# Exploring a nanobody interface with a Caballeronia histidine kinase

The target comes from a Caballeronia PAS/PAC sensor hybrid histidine kinase: MVRVLVVDDEPAIADSLSIILKDAGYEVASAADGRSALAMATEWRPDIILSDLTMPRMGGEELLRRLKRTHALAHVPMIAMSALAPRAGLGFAGFLQKPFSILAMLKLIKKTAS

The starting binder is a 113-residue nanobody: QVQLQESGGGLVQPGGSLRLSCAASGTIFSETIMGWYRQAPGKERELVASIFNSGSTLYAESVEGRFTISRDNVKNTLYLQMNSLKPEDTAMYYCRDLLADSWGQGTQVTVSS

Here is the predicted structure of the unmutated complex.
């Protein structure tokens, strides 16, 4: 079962995305910021990270950088959720521009997991 | 661009009812998660109800059994039926596409005798 880590500082959004992904057959955990996400990823070893870019203390770009510096996690693809596209070359595996549809999210996660 | 316009707020006595409406444009209504949030003075916004693309609903414990979220995908309109209103339901109410970054201006609900 593919493991998806959802990172979003808004609990209602993280919970709602987790419900949708569980219903789609994924195993799901969530974190409220980049620091908690990094700790969770280290222990739980997700196959994919789906993360908002704008979060307090540690945002999604810094989370990506720290994952890439961590040997055990450097291979984990990270999909960004954001109003604006991240700059090219940062190394996100994909990007969901807000507002996005549930179908677009599920298609991108499936593509990224295969 | 998502545009949201809330309406239907007002002053009501405890135990009364109100129905809020939200006209939406720029969202794929049937492909997103729509929700109602509220913000009381001095408090953070909180989600009170949401409706998923599947039609499944989720409610905050404080409103469960009293509030009903629904939507009309043809009219792109979100509703919140609020029954058995209490003074602690007094807040500005906002609708939201949870997969977007934008908010409407809200509609005030005041429950007072």
């Amino acid at each position: 079962m593919v493991r998806v880590l959802v990172v979003d500082d808004e609990p209602a959004i993280a919970d709602s995305l987790s419900i949708i992904l569980k219903d789609a057959g994924y195993e799901v955990a969530s974190a409220a910021d980049g620091r908690s996400a990094l700790a969770m990823a280290t222990e739980w070893r997700p196959d994919i990270i789906l993360s908002d870019l704008t979060m307090p203390r540690m945002g999604g770009e810094e989370l990506l950088r720290r994952l890439k510096r961590t040997h055990a996690l450097a291979h984990v693809p990270m999909i960004a959720m954001s109003a604006l596209a991240p700059r090219a070359g940062l190394g996100f595996a994909g990007f969901l521009q807000k507002p996005f549809s549930i179908l677009a999210m599920l298609k991108l996660i499936k593509k990224t997991a295969s | 661009q998502v545009q949201l316009q809330e309406s239907g707020g007002g002053l009501v006595q405890p135990g009364g009812s109100l129905r809020l409406s939200c006209a939406a444009s720029g969202t794929i209504f049937s492909e997103t998660i729509m929700g109602w949030y509220r913000q009381a003075p001095g408090k953070e916004r909180e989600l009170v109800a949401s409706i998923f693309n599947s039609g499944s609903t989720l409610y905050a414990e404080s409103v469960e059994g009293r509030f009903t979220i629904s939507r009309d995908n043809v009219k792109n309109t979100l509703y919140l039926q609020m029954n058995s209103l209490k003074p602690e339901d007094t807040a500005m109410y906002y609708c939201r596409d949870l997969l977007a970054d934008s908010w409407g201006q809200g509609t005030q609900v005041t429950v007072s005798s």

Numbering is sequential along each chain, without an antibody scheme. All structures and binding outcomes here are computed predictions, not assay results.

The target site includes a helical face (Ala12, Ile13, Asp15, Ser16, Leu17, Ile19, Ile20), nearby Glu10, and a loop from Lys98 to Ser101 that enters another helix at Ile102 and Leu103. The nanobody meets it mainly with three loops, CDR1, CDR2 and CDR3.

Each round changes the parent sequence, meaning the best design so far, and is compared with it. Only improvements carry forward.

## Round 1: glycine 26 to alanine, leucine 58 to phenylalanine, leucine 99 to valine

Predicted binding is sharply reduced, and no reliable pose emerges. Gly26 and Leu58 made little or no contact, but CDR3's Leu99 packed against the target's Phe100 and shared a backbone hydrogen bond with it. Shorter, branched valine may fit poorly there, though any of the three could be responsible.

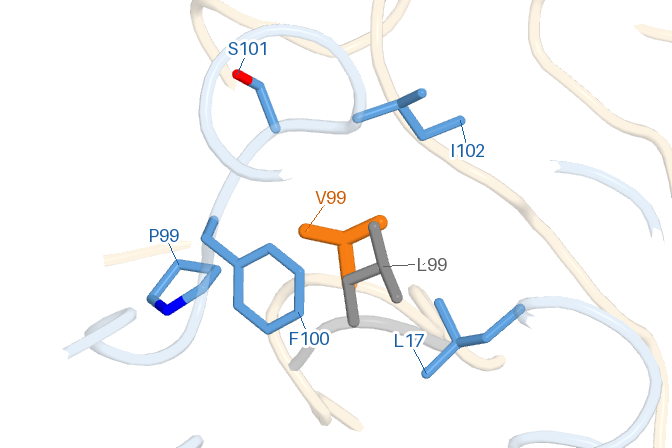
Leucine 99 to valine, overlaid on the parent pose near target Phe100, with the old side chain gray, the new orange and target residues blue. Each close-up shows one of several predicted models, with close polar atoms joined by dashes; the text follows the consensus of the predictions, so the two can differ.

## Round 2: glutamate 31 to aspartate

The modelled interaction gets stronger. This CDR1 residue keeps its backbone hydrogen bond to the target's Ile102, packs against Ser101 and Ile102, and adds hydrogen bonds to Ser101 and the backbone of Ile102 and Leu103. The shorter side chain probably positions its negative charge to cap the helix's exposed amide groups. Asp31 joins the parent sequence.

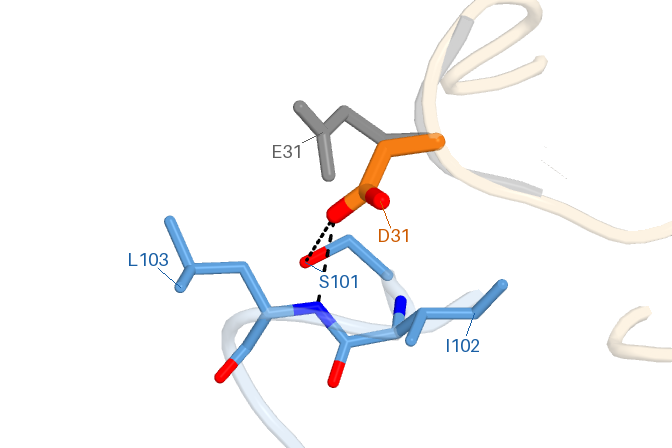
Glutamate 31 to aspartate, beside target Ser101, Ile102 and Leu103.

## Round 3: isoleucine 28 to arginine, arginine 96 to asparagine, leucine 98 to tyrosine

This is a much poorer predicted binder, with no dependable placement. Neutral asparagine cannot reproduce Arg96's salt bridge to the target's Glu10. Larger residues also replace Ile28, against the target's Phe100 and Ser101, and Leu98, against Ala12 and Ile13.

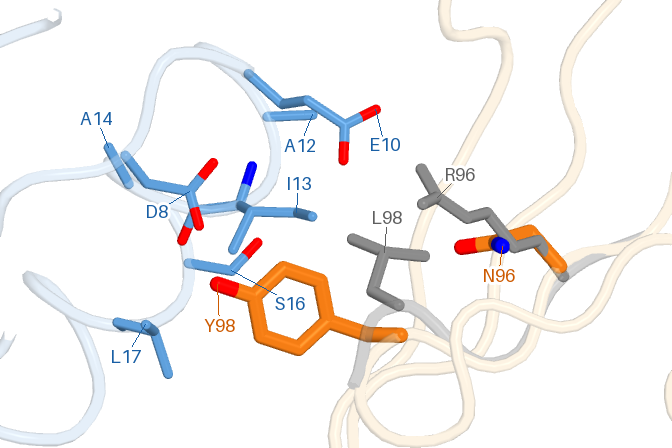
Leucine 98 to tyrosine and arginine 96 to asparagine, overlaid on the parent pose near target Glu10, Ala12 and Ile13.

## Round 4: threonine 32 to serine

Removing one methyl group brings a large predicted loss and an uncertain pose. Thr32 only grazed the target's Phe100 and Ile102, so contacts hardly explain this. It may help shape CDR1.

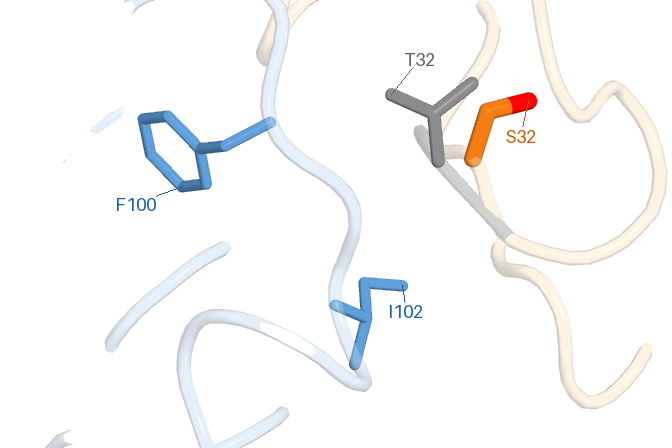
Threonine 32 to serine, near target Phe100 and Ile102.

## Round 5: glycine 26 to leucine

Predicted binding is reduced. Gly26 brushed the target's Pro99, while leucine finds no lasting contact. The binder's Ile28 and Leu98 lose packing with the target's Ser101 and Ala12, respectively, suggesting that glycine's flexibility helps CDR1 settle.

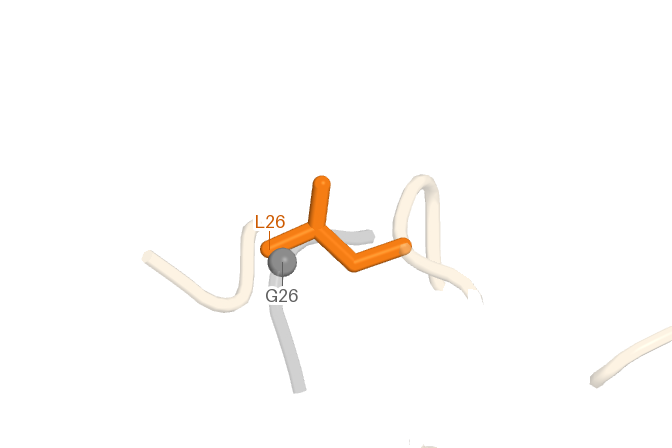
Glycine 26 to leucine, with no target residue close enough to draw.

## Round 6: aspartate 31 to serine, leucine 58 to phenylalanine, alanine 100 to valine

The modelled interaction gets far weaker, leaving no trustworthy pose. Losing the Asp31 helix cap is a plausible cause, but the added bulk at positions 58 and 100, near the target's Ile19 and Pro99, could contribute.

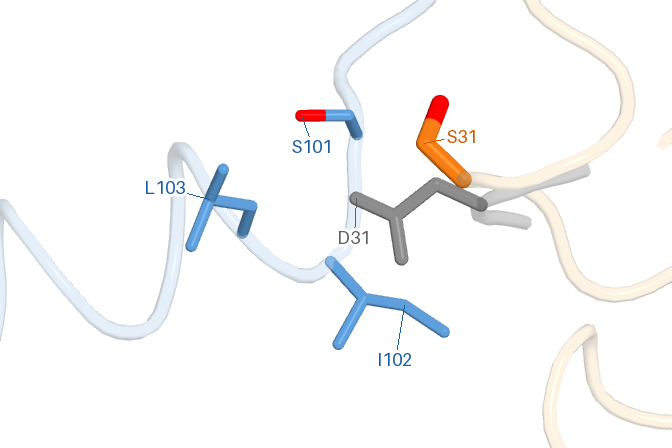
Aspartate 31 to serine, overlaid on the parent pose beside target Ser101, Ile102 and Leu103.

## Round 7: serine 54 to phenylalanine

The change is predicted to be harmful. CDR2's Ser54 had no stable contact, and phenylalanine only skims the target's Ile20, perhaps leaving a greasy ring exposed for little return.

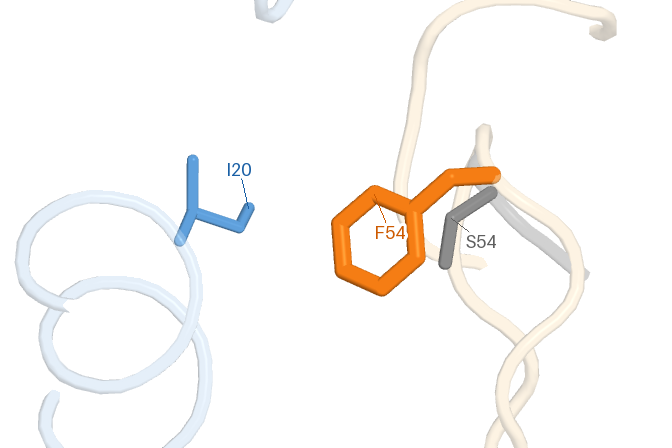
Serine 54 to phenylalanine, near target Ile20.

## Round 8: isoleucine 28 to threonine, phenylalanine 52 to tyrosine, leucine 58 to lysine

Together these give a predicted gain and carry forward. Tyr52 keeps CDR2's packing against the target's Ser16, Ile19 and Ile20 and adds a hydrogen bond to Ser16. Thr28 retains the target's Ser101 but loses Phe100, while Lys58 eases away from Ile19. Asp31 and Leu98 also shed some contacts, and no single change can take the credit.

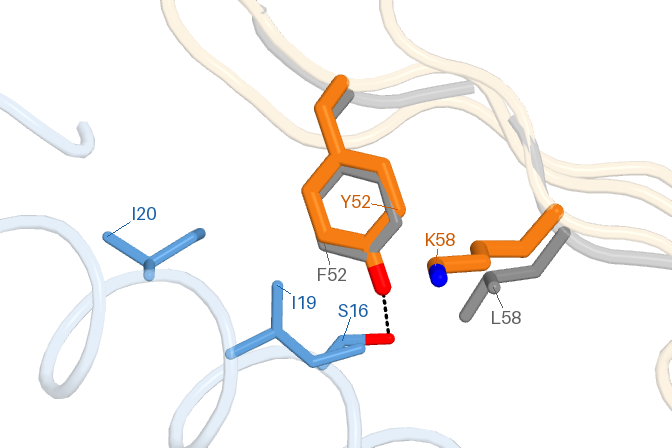
Phenylalanine 52 to tyrosine and leucine 58 to lysine, along target Ser16, Ile19 and Ile20.

## Round 9: leucine 98 to aspartate

Predicted binding falls steeply. Leucine lightly touched the target's Ala12, Ile13 and Ser16; aspartate presses a charge against hydrophobic Ile13. The binder's Asp101 loses its salt bridge to the target's Lys98 and approaches like-charged Glu10. A new bridge from Lys58 to the target's Asp15 apparently cannot compensate.

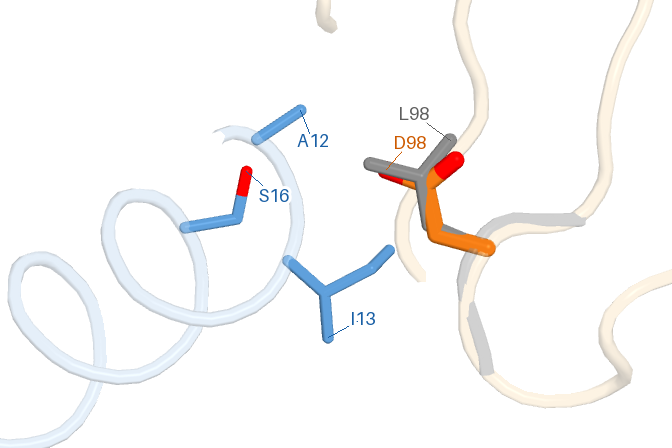
Leucine 98 to aspartate, beside target Ala12, Ile13 and Ser16.

## Round 10: tyrosine 52 to histidine, asparagine 53 to threonine, arginine 96 to tyrosine

The combination is predicted to be very harmful, and its pose is unresolved. It removes the charge paired with the target's Glu10 and alters residues lying against Ile19, Ile20 and Ile102. The effects cannot be separated.

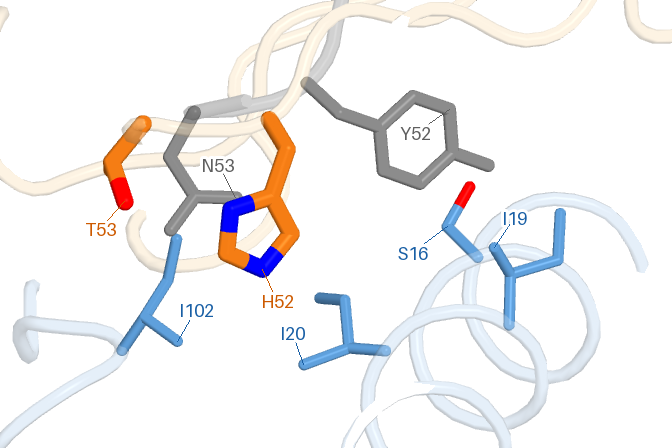
Tyrosine 52 to histidine and asparagine 53 to threonine, near target Ser16, Ile19, Ile20 and Ile102.

## Round 11: serine 56 to tyrosine

Predicted binding is essentially unchanged, so serine stays. Neither side chain steadily contacts the target, which probably explains why this CDR2 position tolerates a ring.

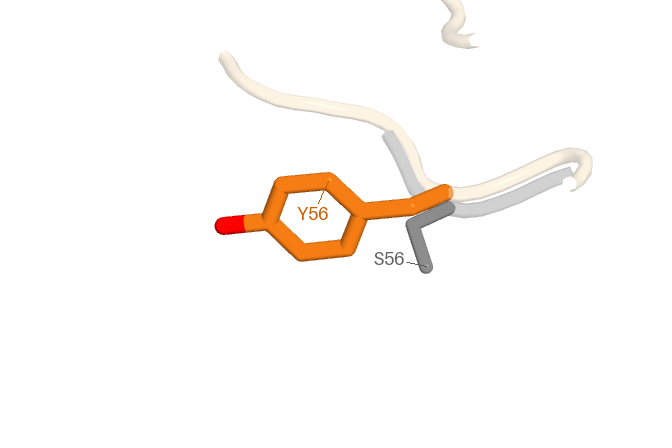
Serine 56 to tyrosine, with no target residue within drawing range.

## Round 12: tyrosine 52 to tryptophan, leucine 98 to proline, leucine 99 to proline

A large predicted loss follows, without a credible pose. Proline lacks an amide hydrogen and restricts the backbone, so two may disrupt CDR3's pairing with the target's Phe100. Tryptophan could also crowd the target's Ile19 and Ile20.

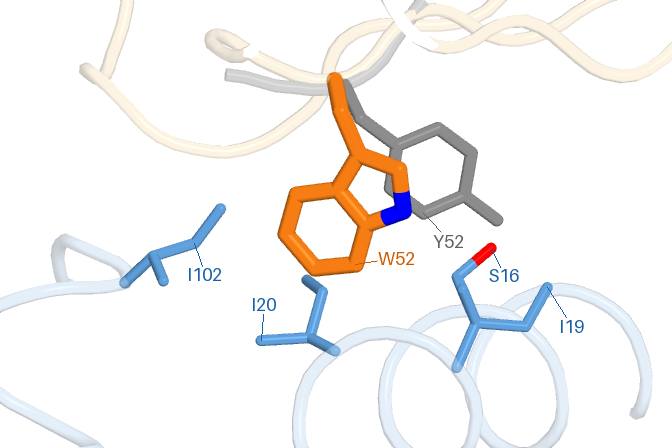
Tyrosine 52 to tryptophan, overlaid on the parent pose near target Ser16, Ile19 and Ile20.

## Round 13: aspartate 31 to glycine, isoleucine 33 to proline, leucine 99 to phenylalanine

The result is a far poorer predicted binder. Phe99 reaches across the target's Ser16, Leu17, Ile20, Phe100 and Ile102, but loses the backbone bond to Phe100. Gly31 gives up its hydrogen bonds, and Pro33 loses the target's Ile20. Broader packing seems unable to replace these anchors.

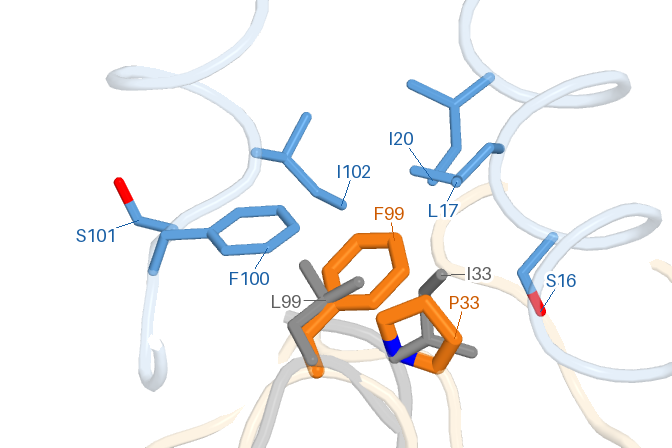
Leucine 99 to phenylalanine and isoleucine 33 to proline, among target Ser16, Leu17, Ile20, Phe100 and Ile102.

## Round 14: threonine 32 to serine

On the current parent sequence, this again greatly weakens the modelled interaction and leaves the pose uncertain. Thr32's contact with the target's Phe100 and Ile102 was still faint, supporting the idea of a structural role.

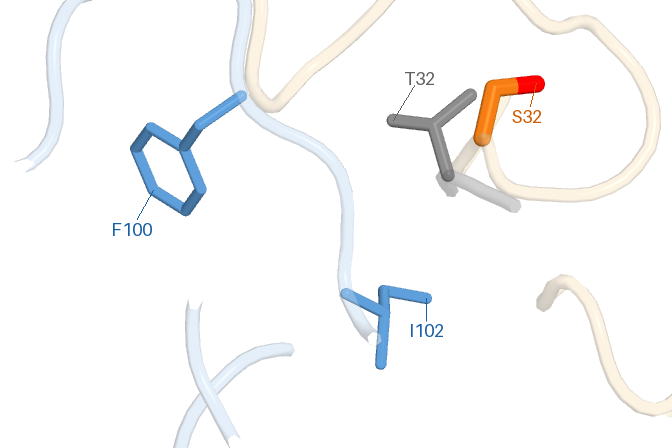
Threonine 32 to serine, beside target Phe100 and Ile102.

## Round 15: aspartate 31 to asparagine

Predicted binding is greatly reduced. Asparagine keeps the backbone bond to the target's Ile102 but loses the hydrogen bonds to Ser101 and Leu103, and the binder's Asp101 salt bridge disappears. With side chains so similar in size, the negative charge appears to matter.

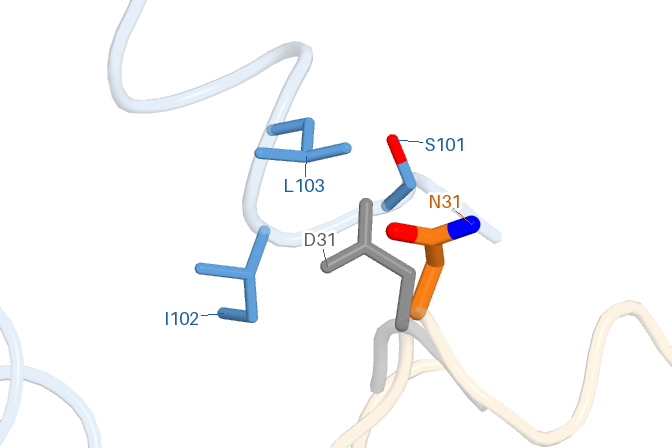
Aspartate 31 to asparagine, beside target Ser101, Ile102 and Leu103.

## Round 16: tyrosine 52 to leucine

This makes a better predicted binder, the new parent sequence. Leucine covers the target's Ser16, Ile19 and Ile20 without tyrosine's hydrogen bond. Lys58 now pairs with the target's Asp15, Leu98 packs against Ala12, and Asp31 trades its bond to Ser101 for one to Ile102's backbone. The smaller side chain may let the nanobody sit more snugly.

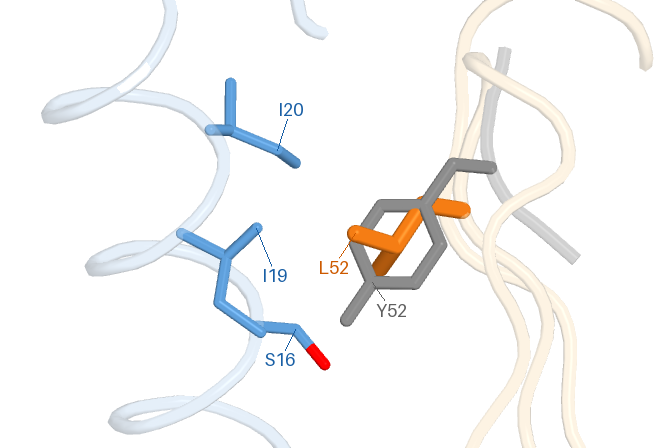
Tyrosine 52 to leucine, against target Ser16, Ile19 and Ile20.

## Round 17: threonine 28 to serine, threonine 32 to asparagine, leucine 98 to alanine

The predicted loss is large. Ser28 lets go of the target's Ser101, Asn32 only brushes Ile102, and Ala98 keeps Ile13 but loses Ala12. Thinner packing and the replacement of Thr32 could both contribute.

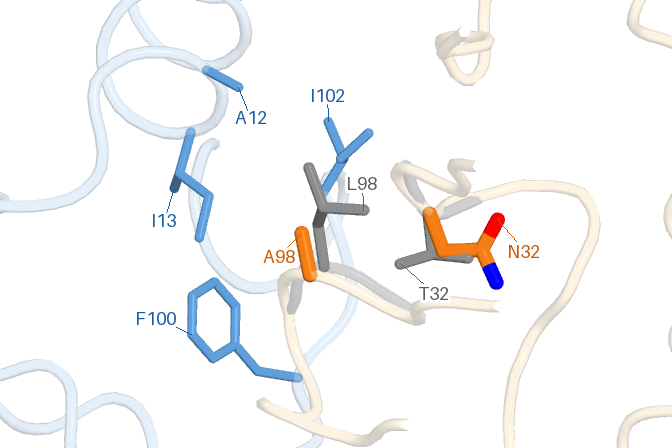
Leucine 98 to alanine and threonine 32 to asparagine, near target Ala12, Ile13, Phe100 and Ile102.

## Round 18: aspartate 31 to tyrosine

The modelled interaction becomes much weaker. Tyrosine packs against the target's Leu103 and keeps the backbone bond to Ile102, but the side-chain bonds capping the helix vanish. A bulky neutral ring seems a poor substitute.

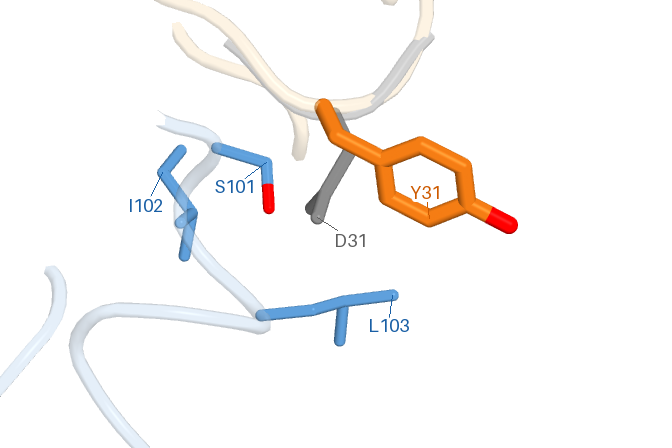
Aspartate 31 to tyrosine, beside target Ser101, Ile102 and Leu103.

## Round 19: threonine 28 to valine, aspartate 31 to glutamate, threonine 32 to serine

Predicted binding drops heavily. Val28 loses the target's Ser101, Glu31 only grazes the helix start, and Ser32 barely reaches Ile102. Glu31 and Ser32 each fared worse than the residues they replace in earlier single comparisons, so valine's effect is unknown.

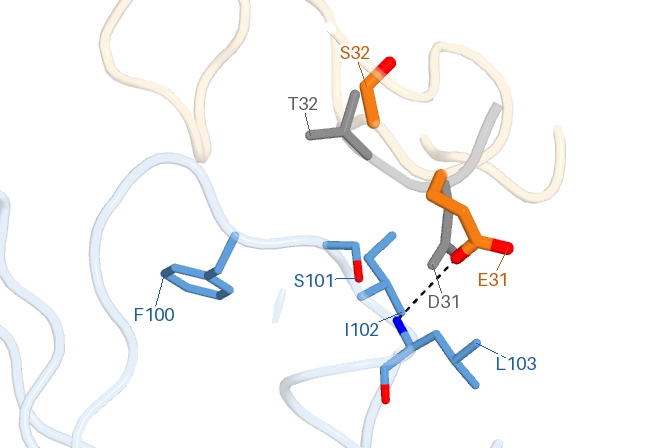
Aspartate 31 to glutamate and threonine 32 to serine, near target Phe100, Ser101, Ile102 and Leu103.

## What this target wants from a binder

The best design comes from round 16 and carries Thr28, Asp31, Leu52 and Lys58. It is a far better predicted binder than the start, with a confidently modelled interface: QVQLQESGGGLVQPGGSLRLSCAASGTTFSDTIMGWYRQAPGKERELVASILNSGSTKYAESVEGRFTISRDNVKNTLYLQMNSLKPEDTAMYYCRDLLADSWGQGTQVTVSS

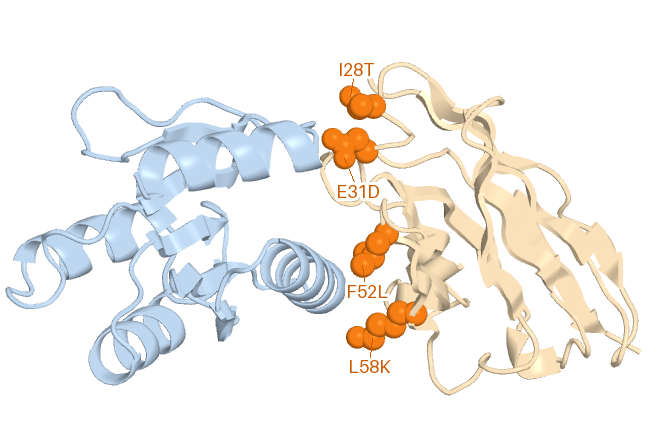
The final complex, with the target pale blue, the binder pale orange and side chains that differ from the start as orange spheres.

The predictions favor a short, negatively charged side chain at binder position 31, where aspartate caps the helix beginning at the target's Ile102. Along the other helix they favor aliphatic packing: Ile33 against the target's Ser16 and Ile20, Leu52 against those and Ile19, and Leu98 against Ala12 and Ile13. The binder's Leu99 adds packing and a backbone bond at the target's Phe100.

The best model also pairs the binder's Lys58, Arg96 and Asp101 with the target's Asp15, Glu10 and Lys98, respectively, though no round isolates their individual value.

The predictions favor keeping Gly26 and Thr32 despite their sparse contacts, and avoiding neutral or longer residues at binder position 31, a negative charge at 98 and phenylalanine at 54.